Mutating a nanobody against an RNA polymerase alpha domain

The surface this nanobody covers combines a helical patch, mixing leucines with glutamates, and an extended strand with exposed backbone. It belongs to an RNA polymerase alpha subunit C-terminal domain-containing protein from Bosea. Every structure and outcome here is computed, and none is measured.

Target: MPHRLPRVARNVLLHGRYAHVGGRSLKQRGQKLSEIAAAYSLGELLEEPGIGLTRAREIEAWLNLQGLGLRPAVPIAMTASAPANLGG

Starting nanobody: QVQLVESGGGLVQAGGSLRLSCAASGSISNVDMMGWYRQAPGKQRELVAAITPSGKTNYADSVKGRFTISRDNAKNTVYLQMNSLKPGDTAVYYCNLELRRGGIDVEYWGQGTQVTVSS

Here is the predicted structure of the unmutated complex.
Amino acid sequence: MPHRLPRVARNVLLHGRYAHVGGRSLKQRGQKLSEIAAAYSLGELLEEPGIGLTRAREIEAWLNLQGLGLRPAVPIAMTASAPANLGG
Amino acid sequence: QVQLVESGGGLVQAGGSLRLSCAASGSISNVDMMGWYRQAPGKQRELVAAITPSGKTNYADSVKGRFTISRDNAKNTVYLQMNSLKPGDTAVYYCNLELRRGGIDVEYWGQGTQVTVSS
Repeated sequence: MPHRLPRVARNVLLHGRYAHVGGRSLKQRGQKLSEIAAAYSLGELLEEPGIGLTRAREIEAWLNLQGLGLRPAVPIAMTASAPANLGG
Repeated sequence: QVQLVESGGGLVQAGGSLRLSCAASGSISNVDMMGWYRQAPGKQRELVAAITPSGKTNYADSVKGRFTISRDNAKNTVYLQMNSLKPGDTAVYYCNLELRRGGIDVEYWGQGTQVTVSS
């Protein structure tokens, strides 16, 4: 399977919010793009310039092919969850 | 302690419009995203529109040009204006809030509001 990121996505990871997770040099960061990407929540990734929902989904799919994912969020307040018709 | 209260769903003819609202109550800080997901019967829940703290908006390709997400920061409320509705937009729409607390990300969900688009 191809594990290639588009240039825009790669550049965001190398220079963005969590680039330091990959190391101090561009070469080190280039070797740890998946670790850098996995540090983002979805909202944080969408904040990066040039990253819309399509690009964010591409990055997430690329991580998923490696058995990884974006930083997860814990669901809270499921008390306002199921409608009464589910026997709740 | 955040609650999300959704409103604005209903039955509408194809080509029509609806405006959804989601008001967040309680103390919120460190918001990463507010957004609208939808889930139709037999399908996985999908993110259709999101707005970030800087005000940047994001849309699924299936709704671009028809849906508009917006935010009123003073009221902690997010809106989804849905125009040119199609039967394929029929789903339960859920408001979602992602924020970071105590070094972890948490998310809150509304109860959902039904949108039904008849042909």

The binder's CDR2 meets target L46 and E47, while its CDR3 runs alongside target V74 to I76. Numbering is sequential along each chain, not by an antibody scheme. Mutations are always in the binder, and each variant is built on and compared with the running best, initially the starting nanobody.

1. N58 in CDR2 rests against target L46. How would you characterise the impact of N58→Y on the bound state? Prediction: it is greatly destabilised. No reliable pose emerges, so new contacts cannot be read; the ring may be too bulky here. N58 stays.

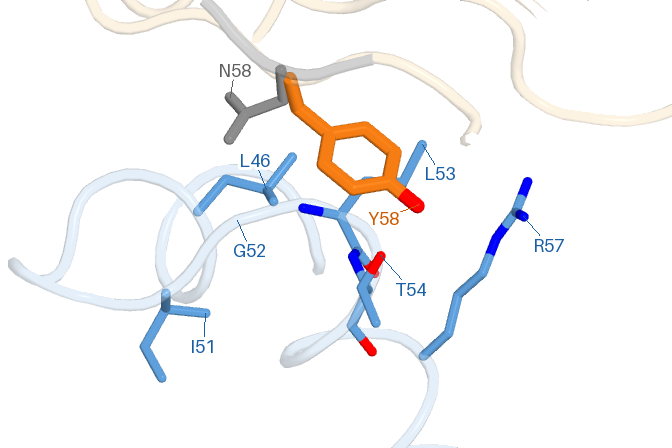
N58→Y laid onto the earlier pose near target L46 and L53, with the old side chain gray, the new one orange and target residues blue. Only one of the repeated predictions is pictured each time, with dashes for its possible hydrogen bonds; the description keeps to bonds found in a majority of the models.

2. Y59 in CDR2 only grazes target L53. What does Y59→F do to the interaction? Prediction: nothing notable. Phenylalanine grazes L53 too, suggesting that the hydroxyl contributes little. Y59 stays.

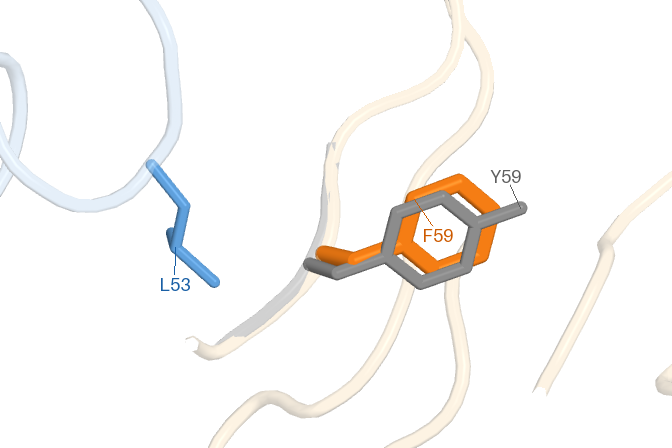
Y59→F beside target L53.

3. A50 in CDR2 brushes target L46. D105 in CDR3 forms a salt bridge with target R71, touches A73 and bonds backbone to backbone with V74. Do A50→H and D105→K affect binding? Prediction: they seem to, weakening it severely. The model finds no dependable pose. Lysine could repel R71 and histidine could crowd L46, but neither is tested alone. Both are dropped.

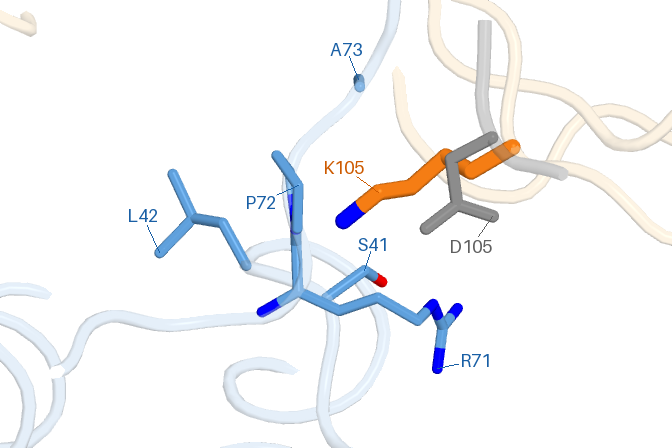
D105→K laid onto the earlier pose near target R71 and A73.

4. V106 in CDR3 leans on target I76. What is the impact of V106→Y on the bound state? Prediction: it is stabilised. Tyrosine reaches both V74 and I76, probably covering more of the strand's hydrophobic face, and binder E98 gains a hydrogen bond to the backbone of target G43. This becomes the running best.

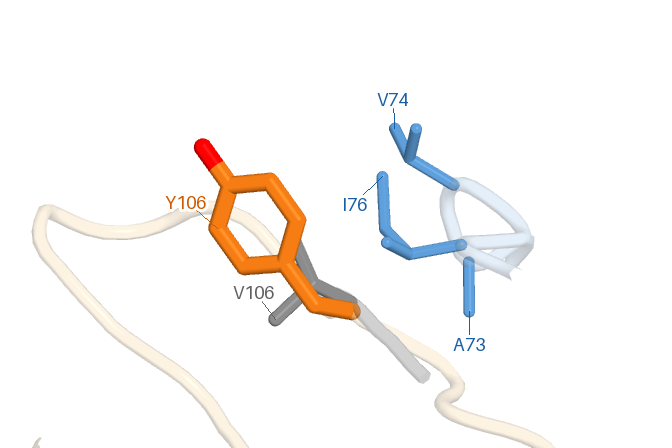
V106→Y beside target A73, V74 and I76.

5. P53 in CDR2 sits against target E47, and E107 in CDR3 makes backbone hydrogen bonds with target V74 and I76. What do P53→G and E107→S do to the interaction? Prediction: they tighten it. Glycine hardly reaches E47, and serine keeps the backbone bonds. Binder D32 settles against target G43, while binder E98 loses its bond there. The contacts do not explain the gain or assign it to either mutation. Both are carried forward.

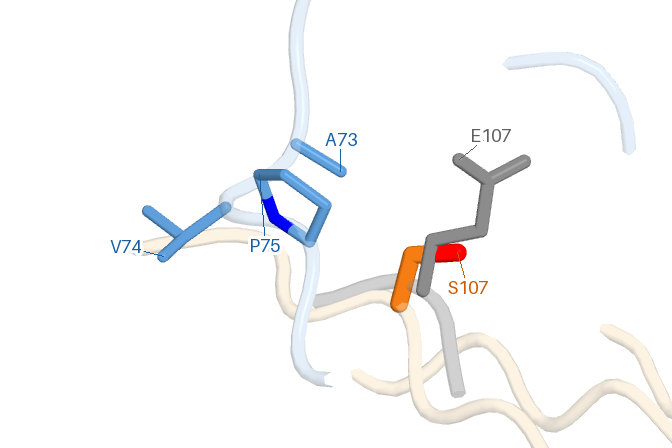
E107→S beside target A73, V74 and P75.

6. S107 now holds those backbone bonds to target V74 and I76. Does S107→N affect binding? Prediction: it doesn't appear to. The bonds persist, as suits a pairing that needs no particular side chain. Binder E98 replaces binder D32 in contacting target S41 and G43. S107 stays.

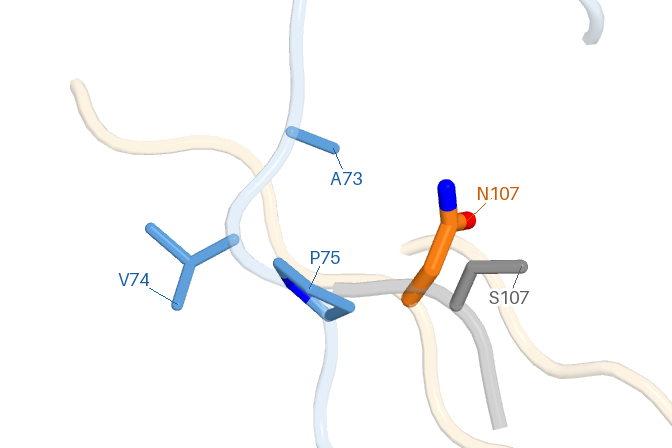
S107→N beside target A73, V74 and P75.

7. S54 in CDR2 hydrogen-bonds to target E47 through both backbone and side chain. How does S54→H bear on the bound state? Prediction: it is essentially unaltered. Histidine preserves both bonds and lies against E47, so either hydrogen-bond donor seems adequate. S54 stays.

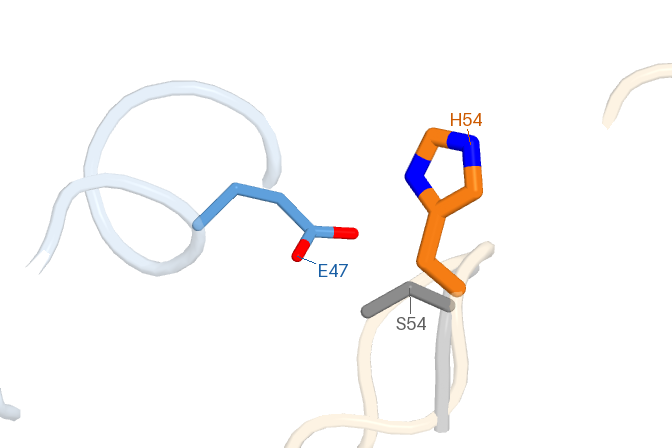
S54→H beside target E47.

8. G53 scarcely meets target E47, and S107 pairs with the target strand. What do G53→R and S107→V do to the interaction? Prediction: it holds about steady. Arginine bonds to E47 through its backbone, forming no salt bridge, and valine keeps the strand pairing. Binder D32 leaves target S41, G43 and E44, while binder E98 bonds to G43, perhaps an even trade. Neither mutation is kept.

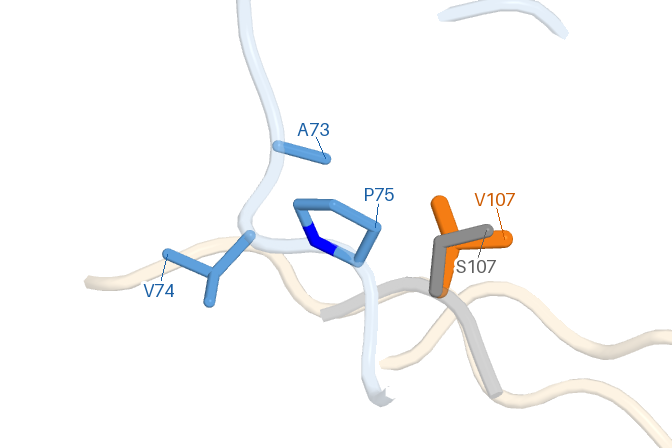
S107→V beside target A73, V74 and P75.

9. Next to the strand-pairing S107, Y108 rests on target I76. Do S107→N and Y108→Q affect binding? Prediction: not appreciably, although the pose shifts. Asparagine keeps the backbone bonds and touches target A73, and glutamine still meets I76, so that contact apparently needs no ring. The running best stands.

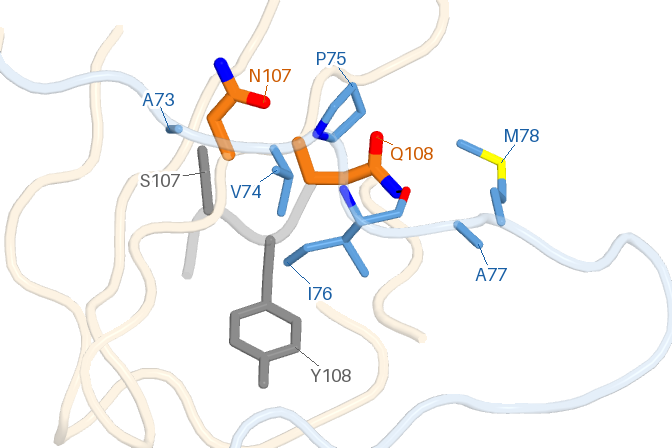
S107→N and Y108→Q along target A73 to M78.

10. Y106 lies against target V74 in the running best. What is the impact of Y106→R on the bound state? Prediction: it is destabilised. Arginine only skims target A73, V74 and I76; a flexible, charged chain probably covers this nonpolar surface less well than a ring. Y106 stays.

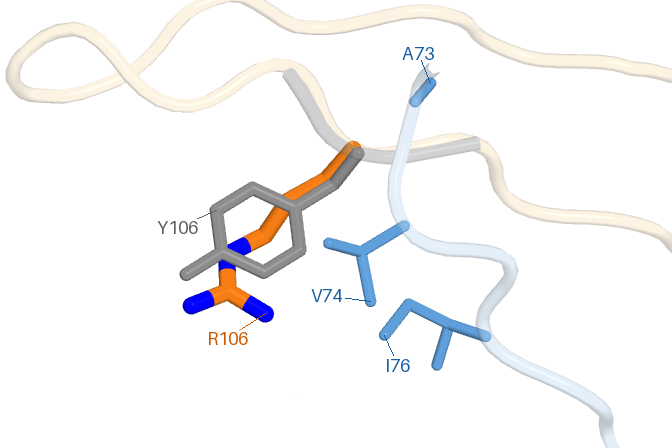
Y106→R beside target A73, V74 and I76.

11. D32 in CDR1 hydrogen-bonds to target S41, touches G43 and sits near the like-charged E44. N58 contacts target L46 and L53. What do D32→Y and N58→M do to the interaction? Prediction: they loosen it greatly. Tyrosine touches only S41, without the hydrogen bond, and methionine meets L46 and G52 but loses L53. Poor fit at either site could be responsible. Both are dropped.

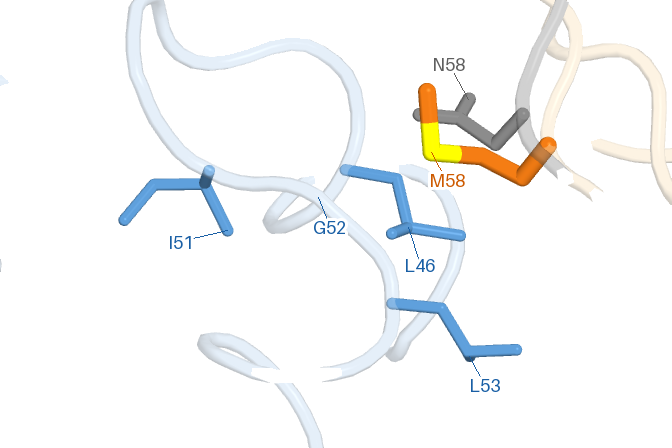
N58→M among target L46, I51, G52 and L53.

12. Again D32 sits by target S41, G43 and E44, and N58 by L46 and L53. Do D32→R and N58→L affect binding? Prediction: they don't appear to. Arginine forms a salt bridge with E44 but approaches the positive target R17; leucine contacts L46, G52 and L53. Binder R100 also bridges to E44 and touches target R71, and binder G53 bonds to target E47. Repulsion may offset these gains, though the mutations cannot be separated. Neither is kept.

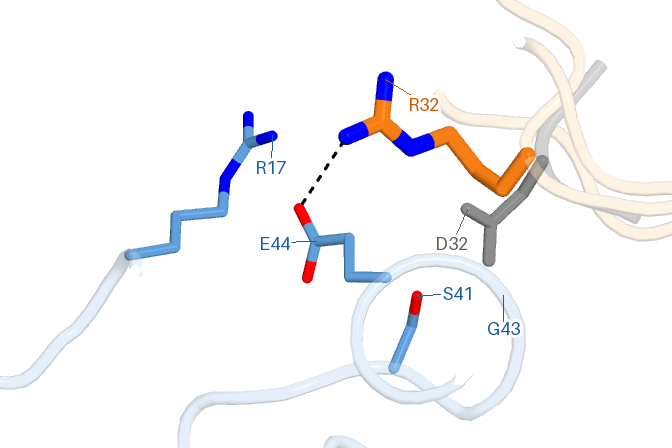
D32→R near target R17, S41, G43 and E44.

13. D32 still bonds to target S41, with its negative charge near E44. What is the impact of D32→L on the bound state? Prediction: it is stabilised. Leucine gives up that bond and lies against E44, while the contacts binder R100 and G53 gained in the previous variant reappear. Plausibly, a neutral side chain relieves repulsion from E44 without adding any from target R17. This becomes the running best.

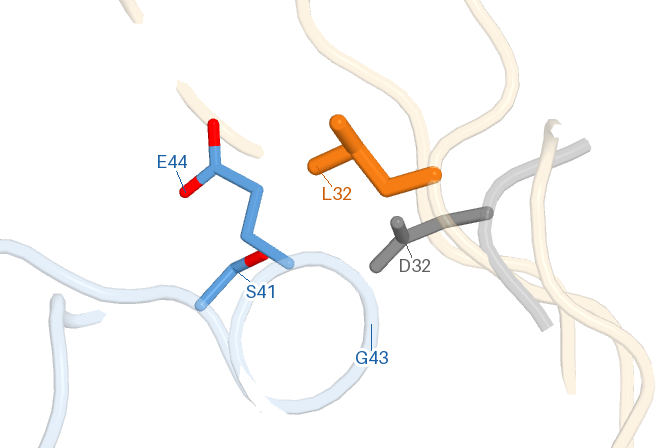
D32→L near target S41, G43 and E44.

14. R100 in CDR3 bridges to target E44, despite lying near R17 and against R71. D105 bridges to target R71, touches A73 and bonds to the V74 backbone. What do R100→H and D105→I do to the interaction? Prediction: they loosen it. Histidine just grazes R71; isoleucine keeps the backbone bond and touches target S41, R71 and A73. Losing both salt bridges is the likely cost, with each one's share unknown. Both mutations are dropped.

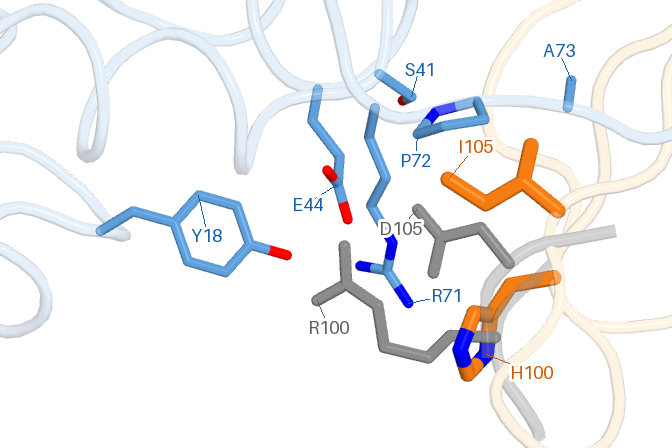
R100→H and D105→I near target E44, R71 and A73.

15. G102 in CDR3 has no lasting contact with the target. Does G102→E affect binding? Prediction: it doesn't appear to. Glutamate finds no steady partner either, which probably explains the indifference, though binder Q111 now touches target M78. G102 stays.

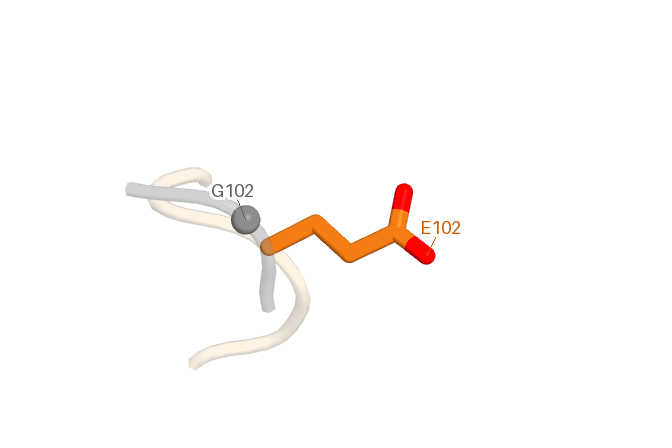
G102→E, with no target residue close enough to draw.

16. Y108 rests on target I76. How does Y108→I bear on the bound state? Prediction: it is much the same. Isoleucine keeps the contact, again suggesting a tolerant position. Binder L32 slips from target E44, while binder E98 bonds to target G43. Y108 stays.

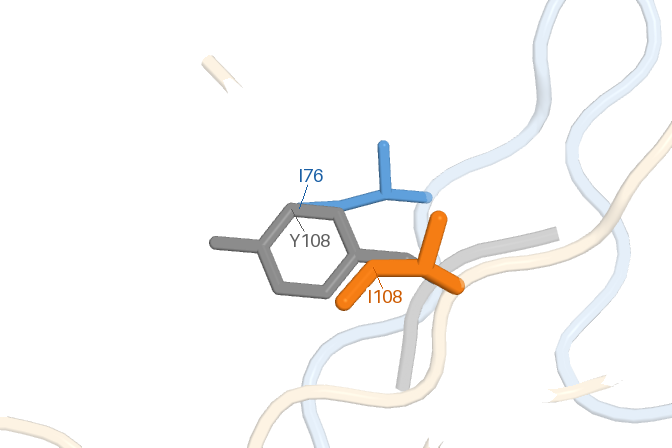
Y108→I beside target I76.

17. N58 contacts target L46 and L53, and Y108 contacts I76. What do N58→Q and Y108→F do to the interaction? Prediction: nothing notable. Glutamine keeps both leucines, touches target G52 and hydrogen-bonds to the I51 backbone, while phenylalanine stays on I76. The added contacts bring no evident benefit, and neither mutation is kept.

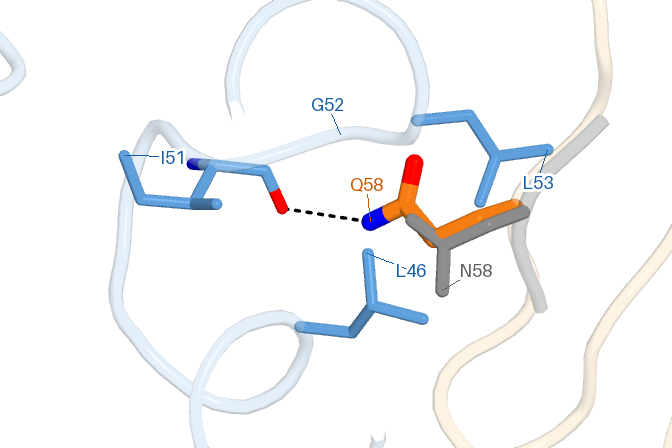
N58→Q among target L46, I51, G52 and L53.

The overall best is variant 13, carrying D32→L, P53→G, V106→Y and E107→S. It is predicted to bind far better than the starting nanobody, with a confidently modelled interface.

Final nanobody: QVQLVESGGGLVQAGGSLRLSCAASGSISNVLMMGWYRQAPGKQRELVAAITGSGKTNYADSVKGRFTISRDNAKNTVYLQMNSLKPGDTAVYYCNLELRRGGIDYSYWGQGTQVTVSS

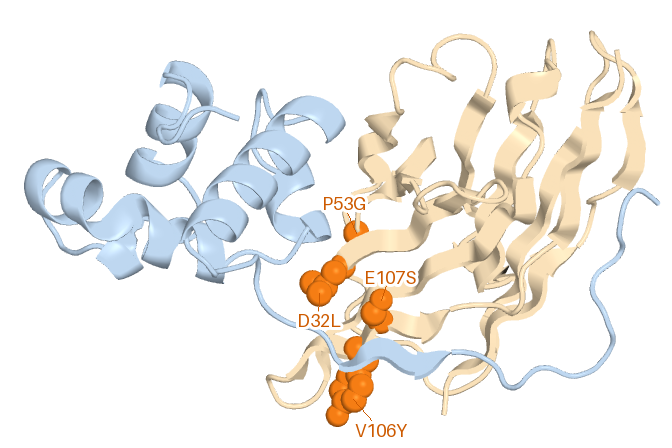
The final complex, with the target pale blue, the binder pale orange and side chains that differ from the start as orange spheres.

What does this target want from a binder? Along the strand, the predictions favor backbone pairing from binder positions 105, 107 and 109 to target V74, I76 and M78, with tyrosine at 106 covering V74 and I76. Side chains at 107 and 108 can vary. They also favor keeping binder R100 and D105, opposite target E44 and R71.

On the helical patch, they favor leucine over aspartate at binder 32, beside target E44. The modelled interface also has binder T52, G53 and S54 hydrogen-bonding to target E47, binder K56 bonding to the target backbone, and binder M33 and L47 against target L42 and L53 respectively. At 58, asparagine serves, and leucine and glutamine are tolerated in the pairs tried.

The predictions argue against tyrosine at 58 and arginine at 106, and against three pairs: H50 with K105, Y32 with M58, and H100 with I105.